Biochemist: Which surface does this 64-residue minibinder cover? Its target is a bacterial DUF4123 domain-containing protein.

Target sequence: MATDPLPEILSRHLFADGGARVYAVLDGAAIPDLLEKLQEYQIEPVCLYRGTLIPTLAKAAPYQVLLERESGFTHWLLQKGWGRHWGIFALGRADWRAMREHLCALTVAYSPDQQPLYFRYYDPRVLRVYLPTCDTDELWALFGPITRLLCEDEVGHVLSYRIAGGQLVSERTVLAAARSARESGDAGDA

Starting binder: MRTYILKFPGLSEKEIEKIIEFLKRKGGKIDAYEKDGNLIVKMKGKNKKFSDYVLDLVMDELPK

The predicted pose of the binder on its target:
Amino acid sequence: MATDPLPEILSRHLFADGGARVYAVLDGAAIPDLLEKLQEYQIEPVCLYRGTLIPTLAKAAPYQVLLERESGFTHWLLQKGWGRHWGIFALGRADWRAMREHLCALTVAYSPDQQPLYFRYYDPRVLRVYLPTCDTDELWALFGPITRLLCEDEVGHVLSYRIAGGQLVSERTVLAAARSARESGDAGDA
Amino acid sequence: MRTYILKFPGLSEKEIEKIIEFLKRKGGKIDAYEKDGNLIVKMKGKNKKFSDYVLDLVMDELPK
Repeated sequence: MATDPLPEILSRHLFADGGARVYAVLDGAAIPDLLEKLQEYQIEPVCLYRGTLIPTLAKAAPYQVLLERESGFTHWLLQKGWGRHWGIFALGRADWRAMREHLCALTVAYSPDQQPLYFRYYDPRVLRVYLPTCDTDELWALFGPITRLLCEDEVGHVLSYRIAGGQLVSERTVLAAARSARESGDAGDA
Repeated sequence: MRTYILKFPGLSEKEIEKIIEFLKRKGGKIDAYEKDGNLIVKMKGKNKKFSDYVLDLVMDELPK
């Protein structure tokens, strides 16, 4: 009795709606060689920070990637990154430019006293804490052209978020195999 | 109030039926059913704590 490999399971969740585009929002600070990996797969990097960046900031910046179901990059990302807070997935019908505009705008939020704050919404640990605190207006502001947000939960299950009737809908798909990476890491970090 | 959905792929039809009956006996506002070979469990709540509790209940009932 074989279970499907994790990347195949995750790919089915990401690409279930053939009419939606799948954008990964990847944390360069969490992925040591992200830019080199993008170049290896001939993927044009789309930085979500505005303006010209010095190389050290560019390496640590968040990047948008339009995923293709059958690409080696997609397989690598799902195989190596799941459960390691490398990023999140934004699904929607918007083209890359419209999605980029939204995803860029989300990287900066303002405090009540008008101080700019970096918003790391693309970190699954931040996103899953933030979303439940949102009212209806905040949900729509976050989603914009996004119809679904996906990321791992605390133990590697699939979280899918959407808005229905102005309210957050959280769907968790329970993966039988998701626990093992964390258990291995505990022994190695001692 | 938010909607929380648990989706359990890879369960047999018999396992799905057993979990649905188990959750019906627990009562409350839990809507459990089968869709496309998956067990689906829908709940409403202020936060994810009840959904986490129900996840644990279902995992404890599943054969290992």

Structural biologist: Mainly an exposed strand edge, target residues L168 to V174. The binder's first strand lies alongside it, with T3, I5 and K7 making backbone hydrogen bonds, while its second helix reaches target R172 and V174. Every structure and outcome here is computed, not measured. We compare each step with the template, the best design so far. Edits are always in the binder, and three-digit positions belong to the target.

Biochemist: What happens with G28→L and L55→Y together?

Structural biologist: Predicted affinity increases, and this becomes the template. On the second helix, L55 rests against R172 and V174. The larger tyrosine keeps those contacts and reaches H157, both touching it and hydrogen bonding to it. Binder R2 also gains a hydrogen bond to the L131 backbone. Loop position 28 has no lasting target contact either way, but this step cannot divide the credit between the edits.

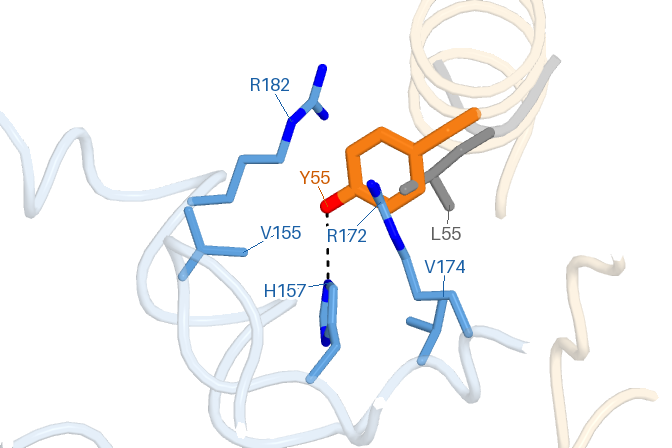
L55→Y near H157, R172 and V174, with the old side chain gray, the new one orange and target residues blue. Dashes in these pictures mark polar contacts in a single prediction; some don't hold up in repeat predictions, and the text doesn't count them.

Biochemist: How does L62→R fare?

Structural biologist: The modelled interface deteriorates sharply, so leucine stays. In the template, L62 sits in the loop after the second helix and leans on R179. With arginine, the binder cannot be placed reliably. A positive charge beside R179 could be unfavorable, but there are no trustworthy new contacts to check that against.

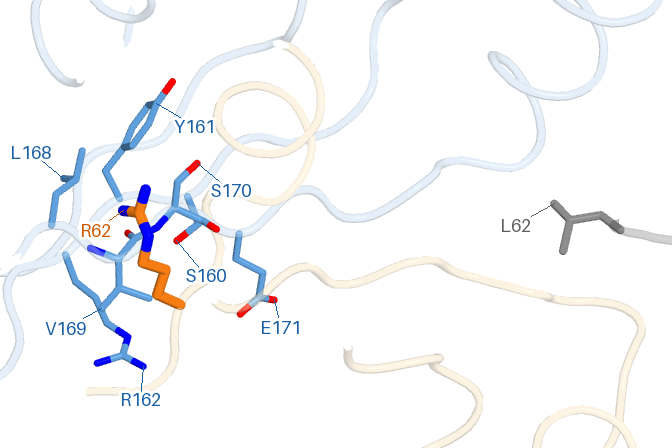
L62→R, with the variant laid onto the template's pose and target residues including Y161, R162 and V169 drawn.

Biochemist: And K48→T, in the second helix?

Structural biologist: That edit is expected to enhance affinity, and it is carried forward. K48 forms a salt bridge with E154 but also lies near the positive R172. The short, neutral threonine only grazes P132, and the bond from binder R2 to L131 disappears. My inference is that relieving the repulsion outweighs losing the salt bridge.

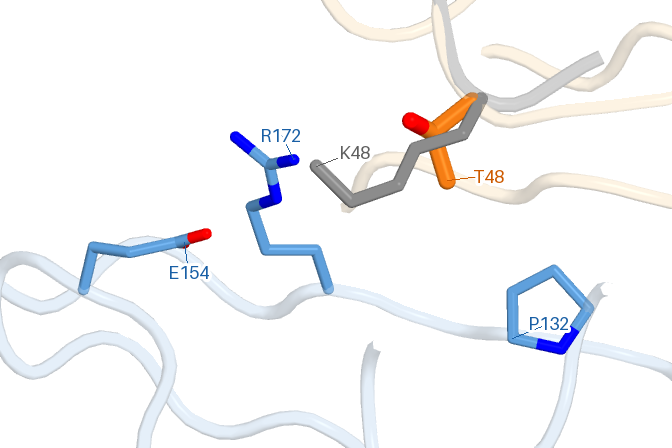
K48→T with target P132, E154 and R172.

Biochemist: What does R2→N do?

Structural biologist: The variant is predicted to bind more tightly and becomes the template. At the start of the first strand, R2 hydrogen bonds to the backbones of P132 and C134 and lies against P132 and L168. Asparagine retains the P132 bond and the L168 contact, while the backbone of binder M1 gains a hydrogen bond to Q167. A compact polar residue may let this end of the strand settle better.

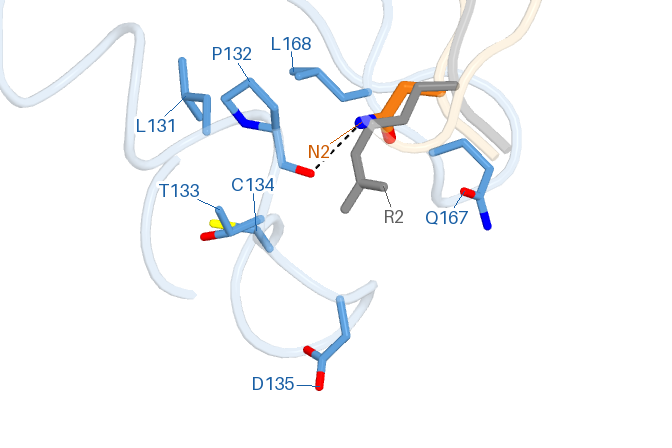
R2→N with target P132, C134, Q167 and L168.

Biochemist: Further along that strand, what about K7→R?

Structural biologist: Predicted affinity is essentially unchanged, so the template keeps lysine. Both residues pair through their backbone with R172 and V174 and touch T173. Arginine adds a salt bridge to E171, which may bring little because surface charges already interact well with water.

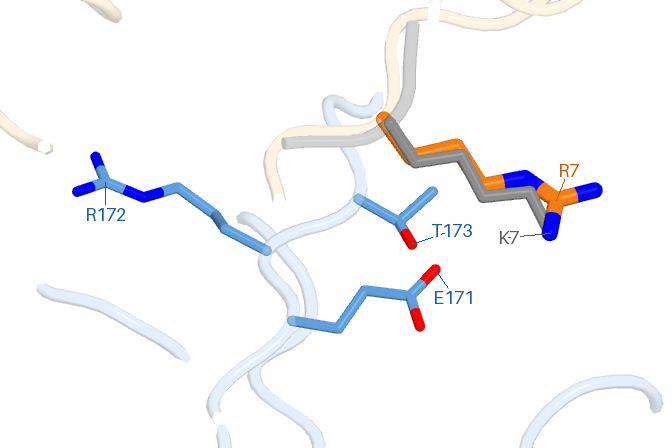
K7→R beside target E171, R172 and T173.

Biochemist: What comes of Y55→L, restoring the starting residue?

Structural biologist: It performs about equally in silico, and Y55 stays. Leucine still meets R172 but gives up the tyrosine's contacts with H157 and V174. Those look dispensable in this template, which cautions against crediting tyrosine alone for the first step.

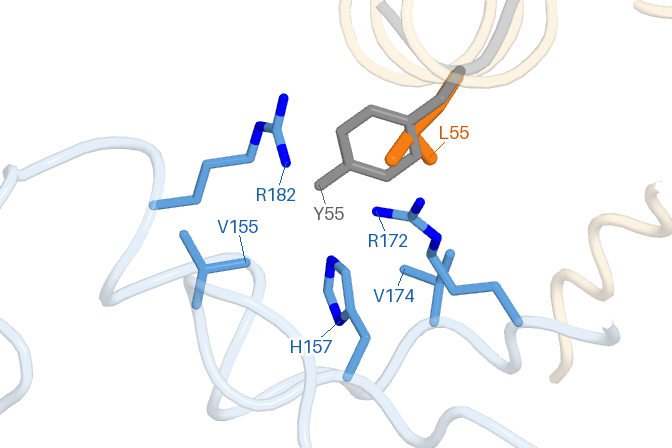
Y55→L near target H157, R172 and V174.

Biochemist: How about L6→A, in the first strand?

Structural biologist: Predicted affinity decreases, and the edit is dropped. Leucine lies against R172, whereas alanine scarcely reaches it. Arginine has a long hydrocarbon stem that a bulky nonpolar neighbor can cover, and losing that cover probably explains the cost. New contacts from binder P9 to V174 and binder T48 to P132 do not compensate.

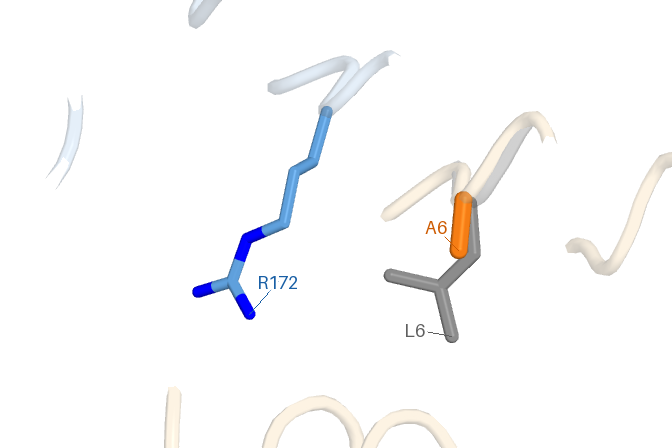
L6→A beside target R172.

Biochemist: And T3→I?

Structural biologist: The modelled interface holds steady, with no change of template. Either residue makes backbone hydrogen bonds with L168 and S170 and touches V169. Both are beta-branched, a shape that suits strands, so the threonine hydroxyl appears unnecessary.

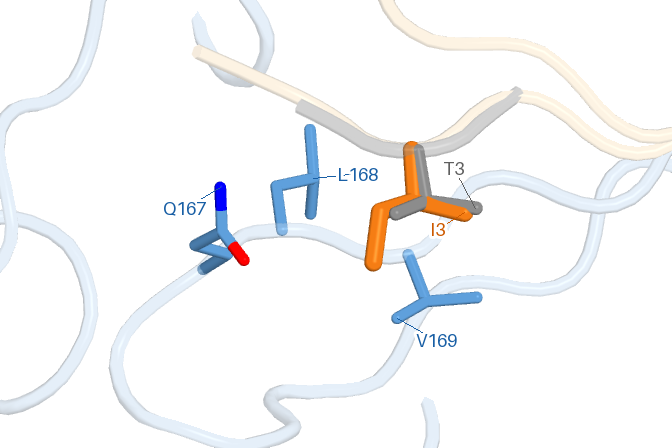
T3→I with target Q167, L168 and V169.

Biochemist: What follows from pairing Y55→T with D56→E?

Structural biologist: There is little change in predicted affinity, and neither is kept. Threonine replaces the tyrosine's contacts at H157, R172 and V174 with a hydrogen bond to R172. Next door on the helix, D56 has a salt bridge to R182, while glutamate finds no regular partner. Binder L62 and P63 also let go of R179. The contacts do not explain why so many losses are tolerated.

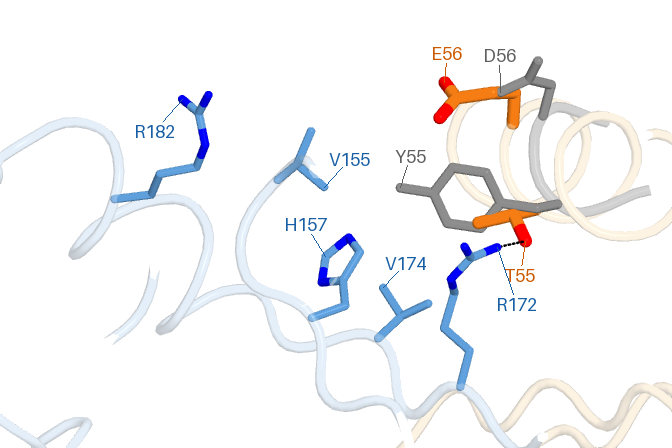
Y55→T and D56→E near target H157, R172, V174 and R182.

Biochemist: What about I5→S with F8→H?

Structural biologist: This pair is predicted to bind far more weakly, so the template stands. In the first strand, I5 pairs with the backbones of S170 and R172 and touches E171, while F8 rests on V174. Neither replacement keeps a stable contact. The binder shifts, its Y55 leaves V174, and its M59 and L62 leave R179. The hydrophobic side chains probably hold the strand in position for pairing, though either edit could be responsible.

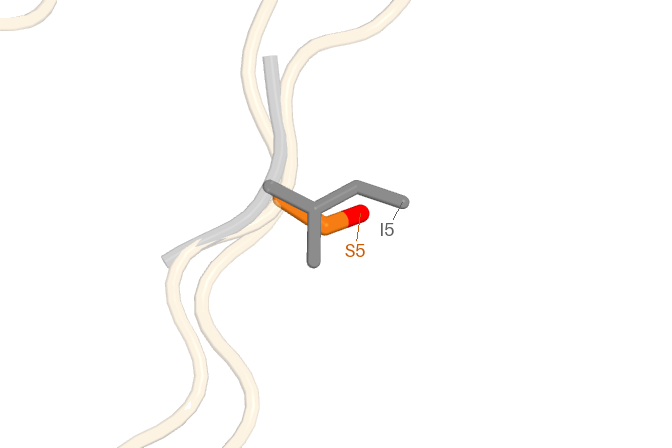
I5→S, with the old binder laid onto the new pose and no target residue near enough to draw.

Biochemist: How do N2→W and M59→Q do together?

Structural biologist: They underperform in silico and are set aside. Tryptophan keeps the hydrogen bond to the P132 backbone and spreads over P132, L139, Q167 and L168. On the helix, M59 nestles among V174, R179 and R182, whereas the more polar glutamine only brushes V174. Binder M1 loses Q167, and binder L62 and P63 lose R179. Losing the methionine's packing is a plausible cause, but the bulky tryptophan may also contribute.

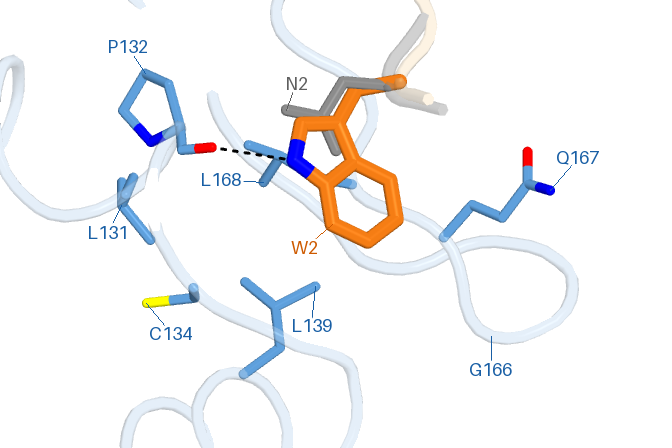
N2→W with target P132, L139, Q167 and L168.

Biochemist: What is the result of L62→D?

Structural biologist: It is expected to reduce affinity greatly, and leucine remains. The template's contact with R179 gives way to a complex with no dependable arrangement. Since both charges fare badly here, repulsion from R179 cannot be the whole explanation. The position may need a nonpolar side chain, perhaps to support the binder's own fold.

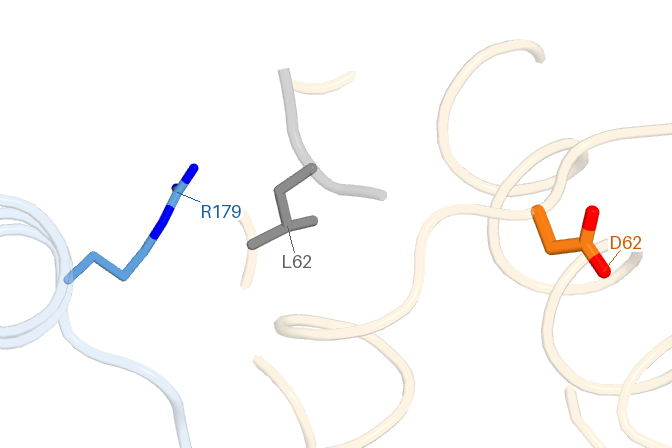
L62→D near target R179, with the variant laid onto the template's pose.

Biochemist: And P9→I, in the loop after the first strand?

Structural biologist: Predicted affinity stays level, so proline is retained. Proline touches T173 but has no backbone NH to donate. Isoleucine extends the backbone pairing to V174 and A176 and contacts T173, L175 and the target's own I9. Binder L11 also reaches A176. However, binder K7 loses T173 and binder P63 loses R179, so gains and losses may cancel.

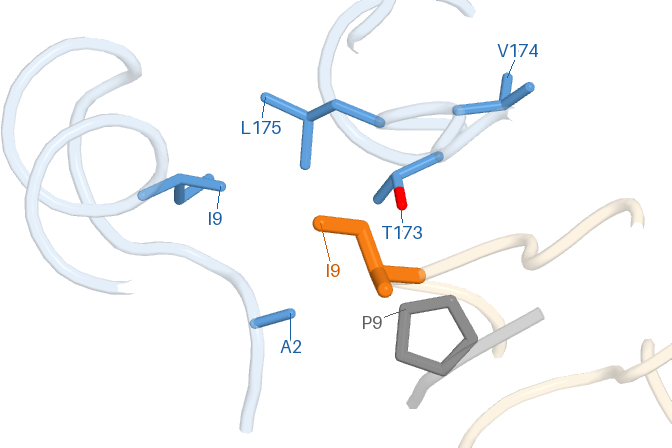
P9→I with target I9, T173, V174 and L175.

Biochemist: What does P63→Q change?

Structural biologist: In silico it roughly matches the template and is not adopted. The backbone of P63, in the binder's tail, hydrogen bonds to R179, while glutamine merely skims R182 and E183. Binder L62 also loses R179, suggesting that the leucine's importance lies in something beyond that contact.

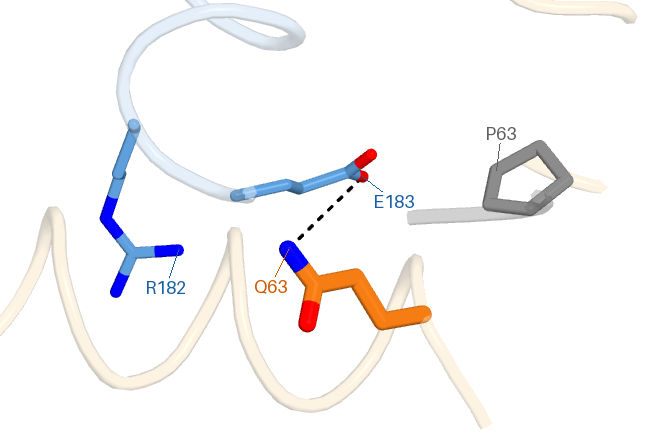
P63→Q near target R182 and E183, with the old binder laid onto the new pose.

Biochemist: Suppose K7→R comes with D56→Q?

Structural biologist: Expected affinity is about the same, leaving the template in place. R7 keeps the backbone pairing and again bridges to E171, while neutral Q56 gives up the salt bridge to R182. Binder L62 and P63 lose R179 too. As K7→R alone makes little difference, the charge at position 56 seems dispensable.

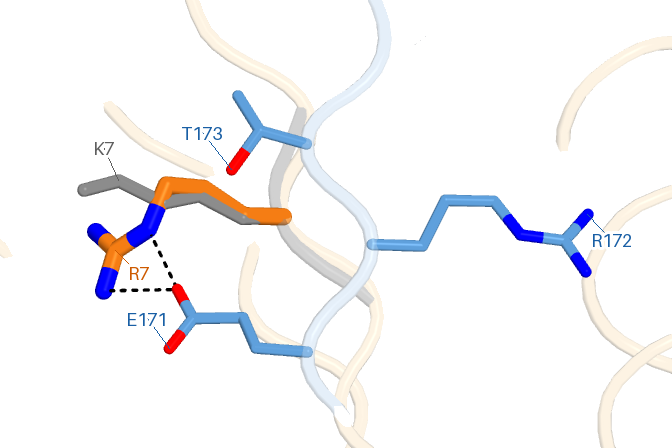
K7→R with target E171, R172 and T173.

Biochemist: And P9→I combined with K49→S?

Structural biologist: The modelled interface neither improves nor deteriorates appreciably, and neither edit is kept. Isoleucine preserves the T173 contact and again adds L175 and backbone bonds to V174 and A176. Helix position 49 has no persistent target partner before or after. Binder M59, L62 and P63 all lose R179, possibly offsetting the longer pairing.

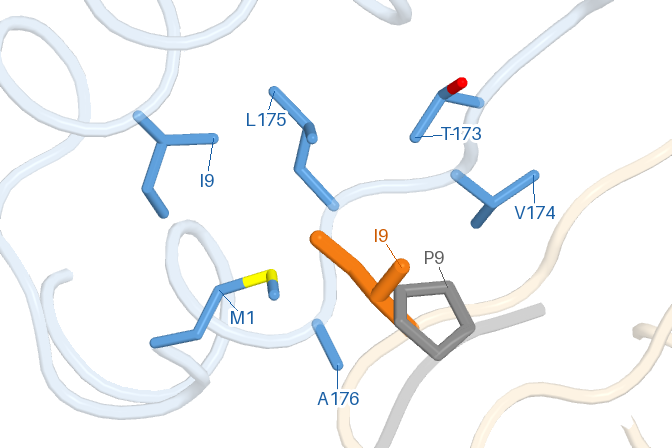
P9→I beside target T173, V174, L175 and A176.

Biochemist: Which design comes out best overall?

Structural biologist: The one carrying R2→N, G28→L, K48→T and L55→Y, which is predicted to bind far more tightly than the start and has a confidently modelled interface.

Its sequence: MNTYILKFPGLSEKEIEKIIEFLKRKGLKIDAYEKDGNLIVKMKGKNTKFSDYVYDLVMDELPK

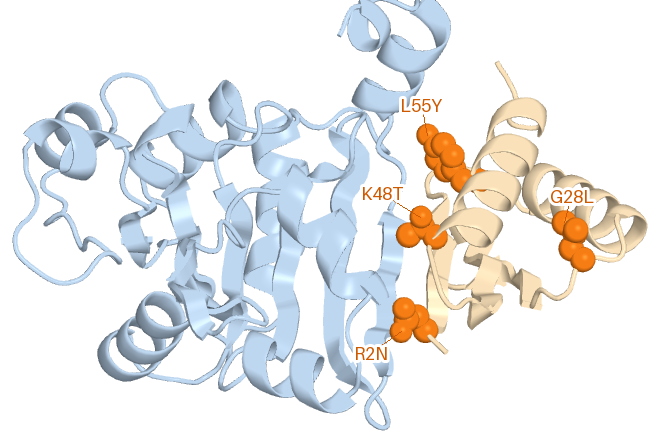
The whole final complex, with the target pale blue, the binder pale orange and side chains that differ from the start as orange spheres.

Biochemist: So what does this target want from a binder?

Structural biologist: The predictions favor a strand that pairs with the target's L168 to V174 edge through binder positions 3, 5 and 7. Threonine or isoleucine serves at 3, and lysine or arginine at 7. They favor substantial hydrophobic side chains along that strand: L6 over R172, and I5 and F8, which are tested only together. Asparagine is preferred to arginine at 2, and neutral threonine to lysine at 48.

Beside the strand, the best model has binder D52 bridging to R172, Y55 meeting H157, M59 among V174, R179 and R182, and D56 and D60 bridging to R182. Positions 55 and 56 tolerate substitution, while 52 and 60 are untested. The predictions argue against a charge in place of L62, alanine at 6, polar residues at both 5 and 8, and tryptophan at 2 combined with glutamine at 59. An extra salt bridge at 7 or longer pairing at 9 brings no clear predicted gain.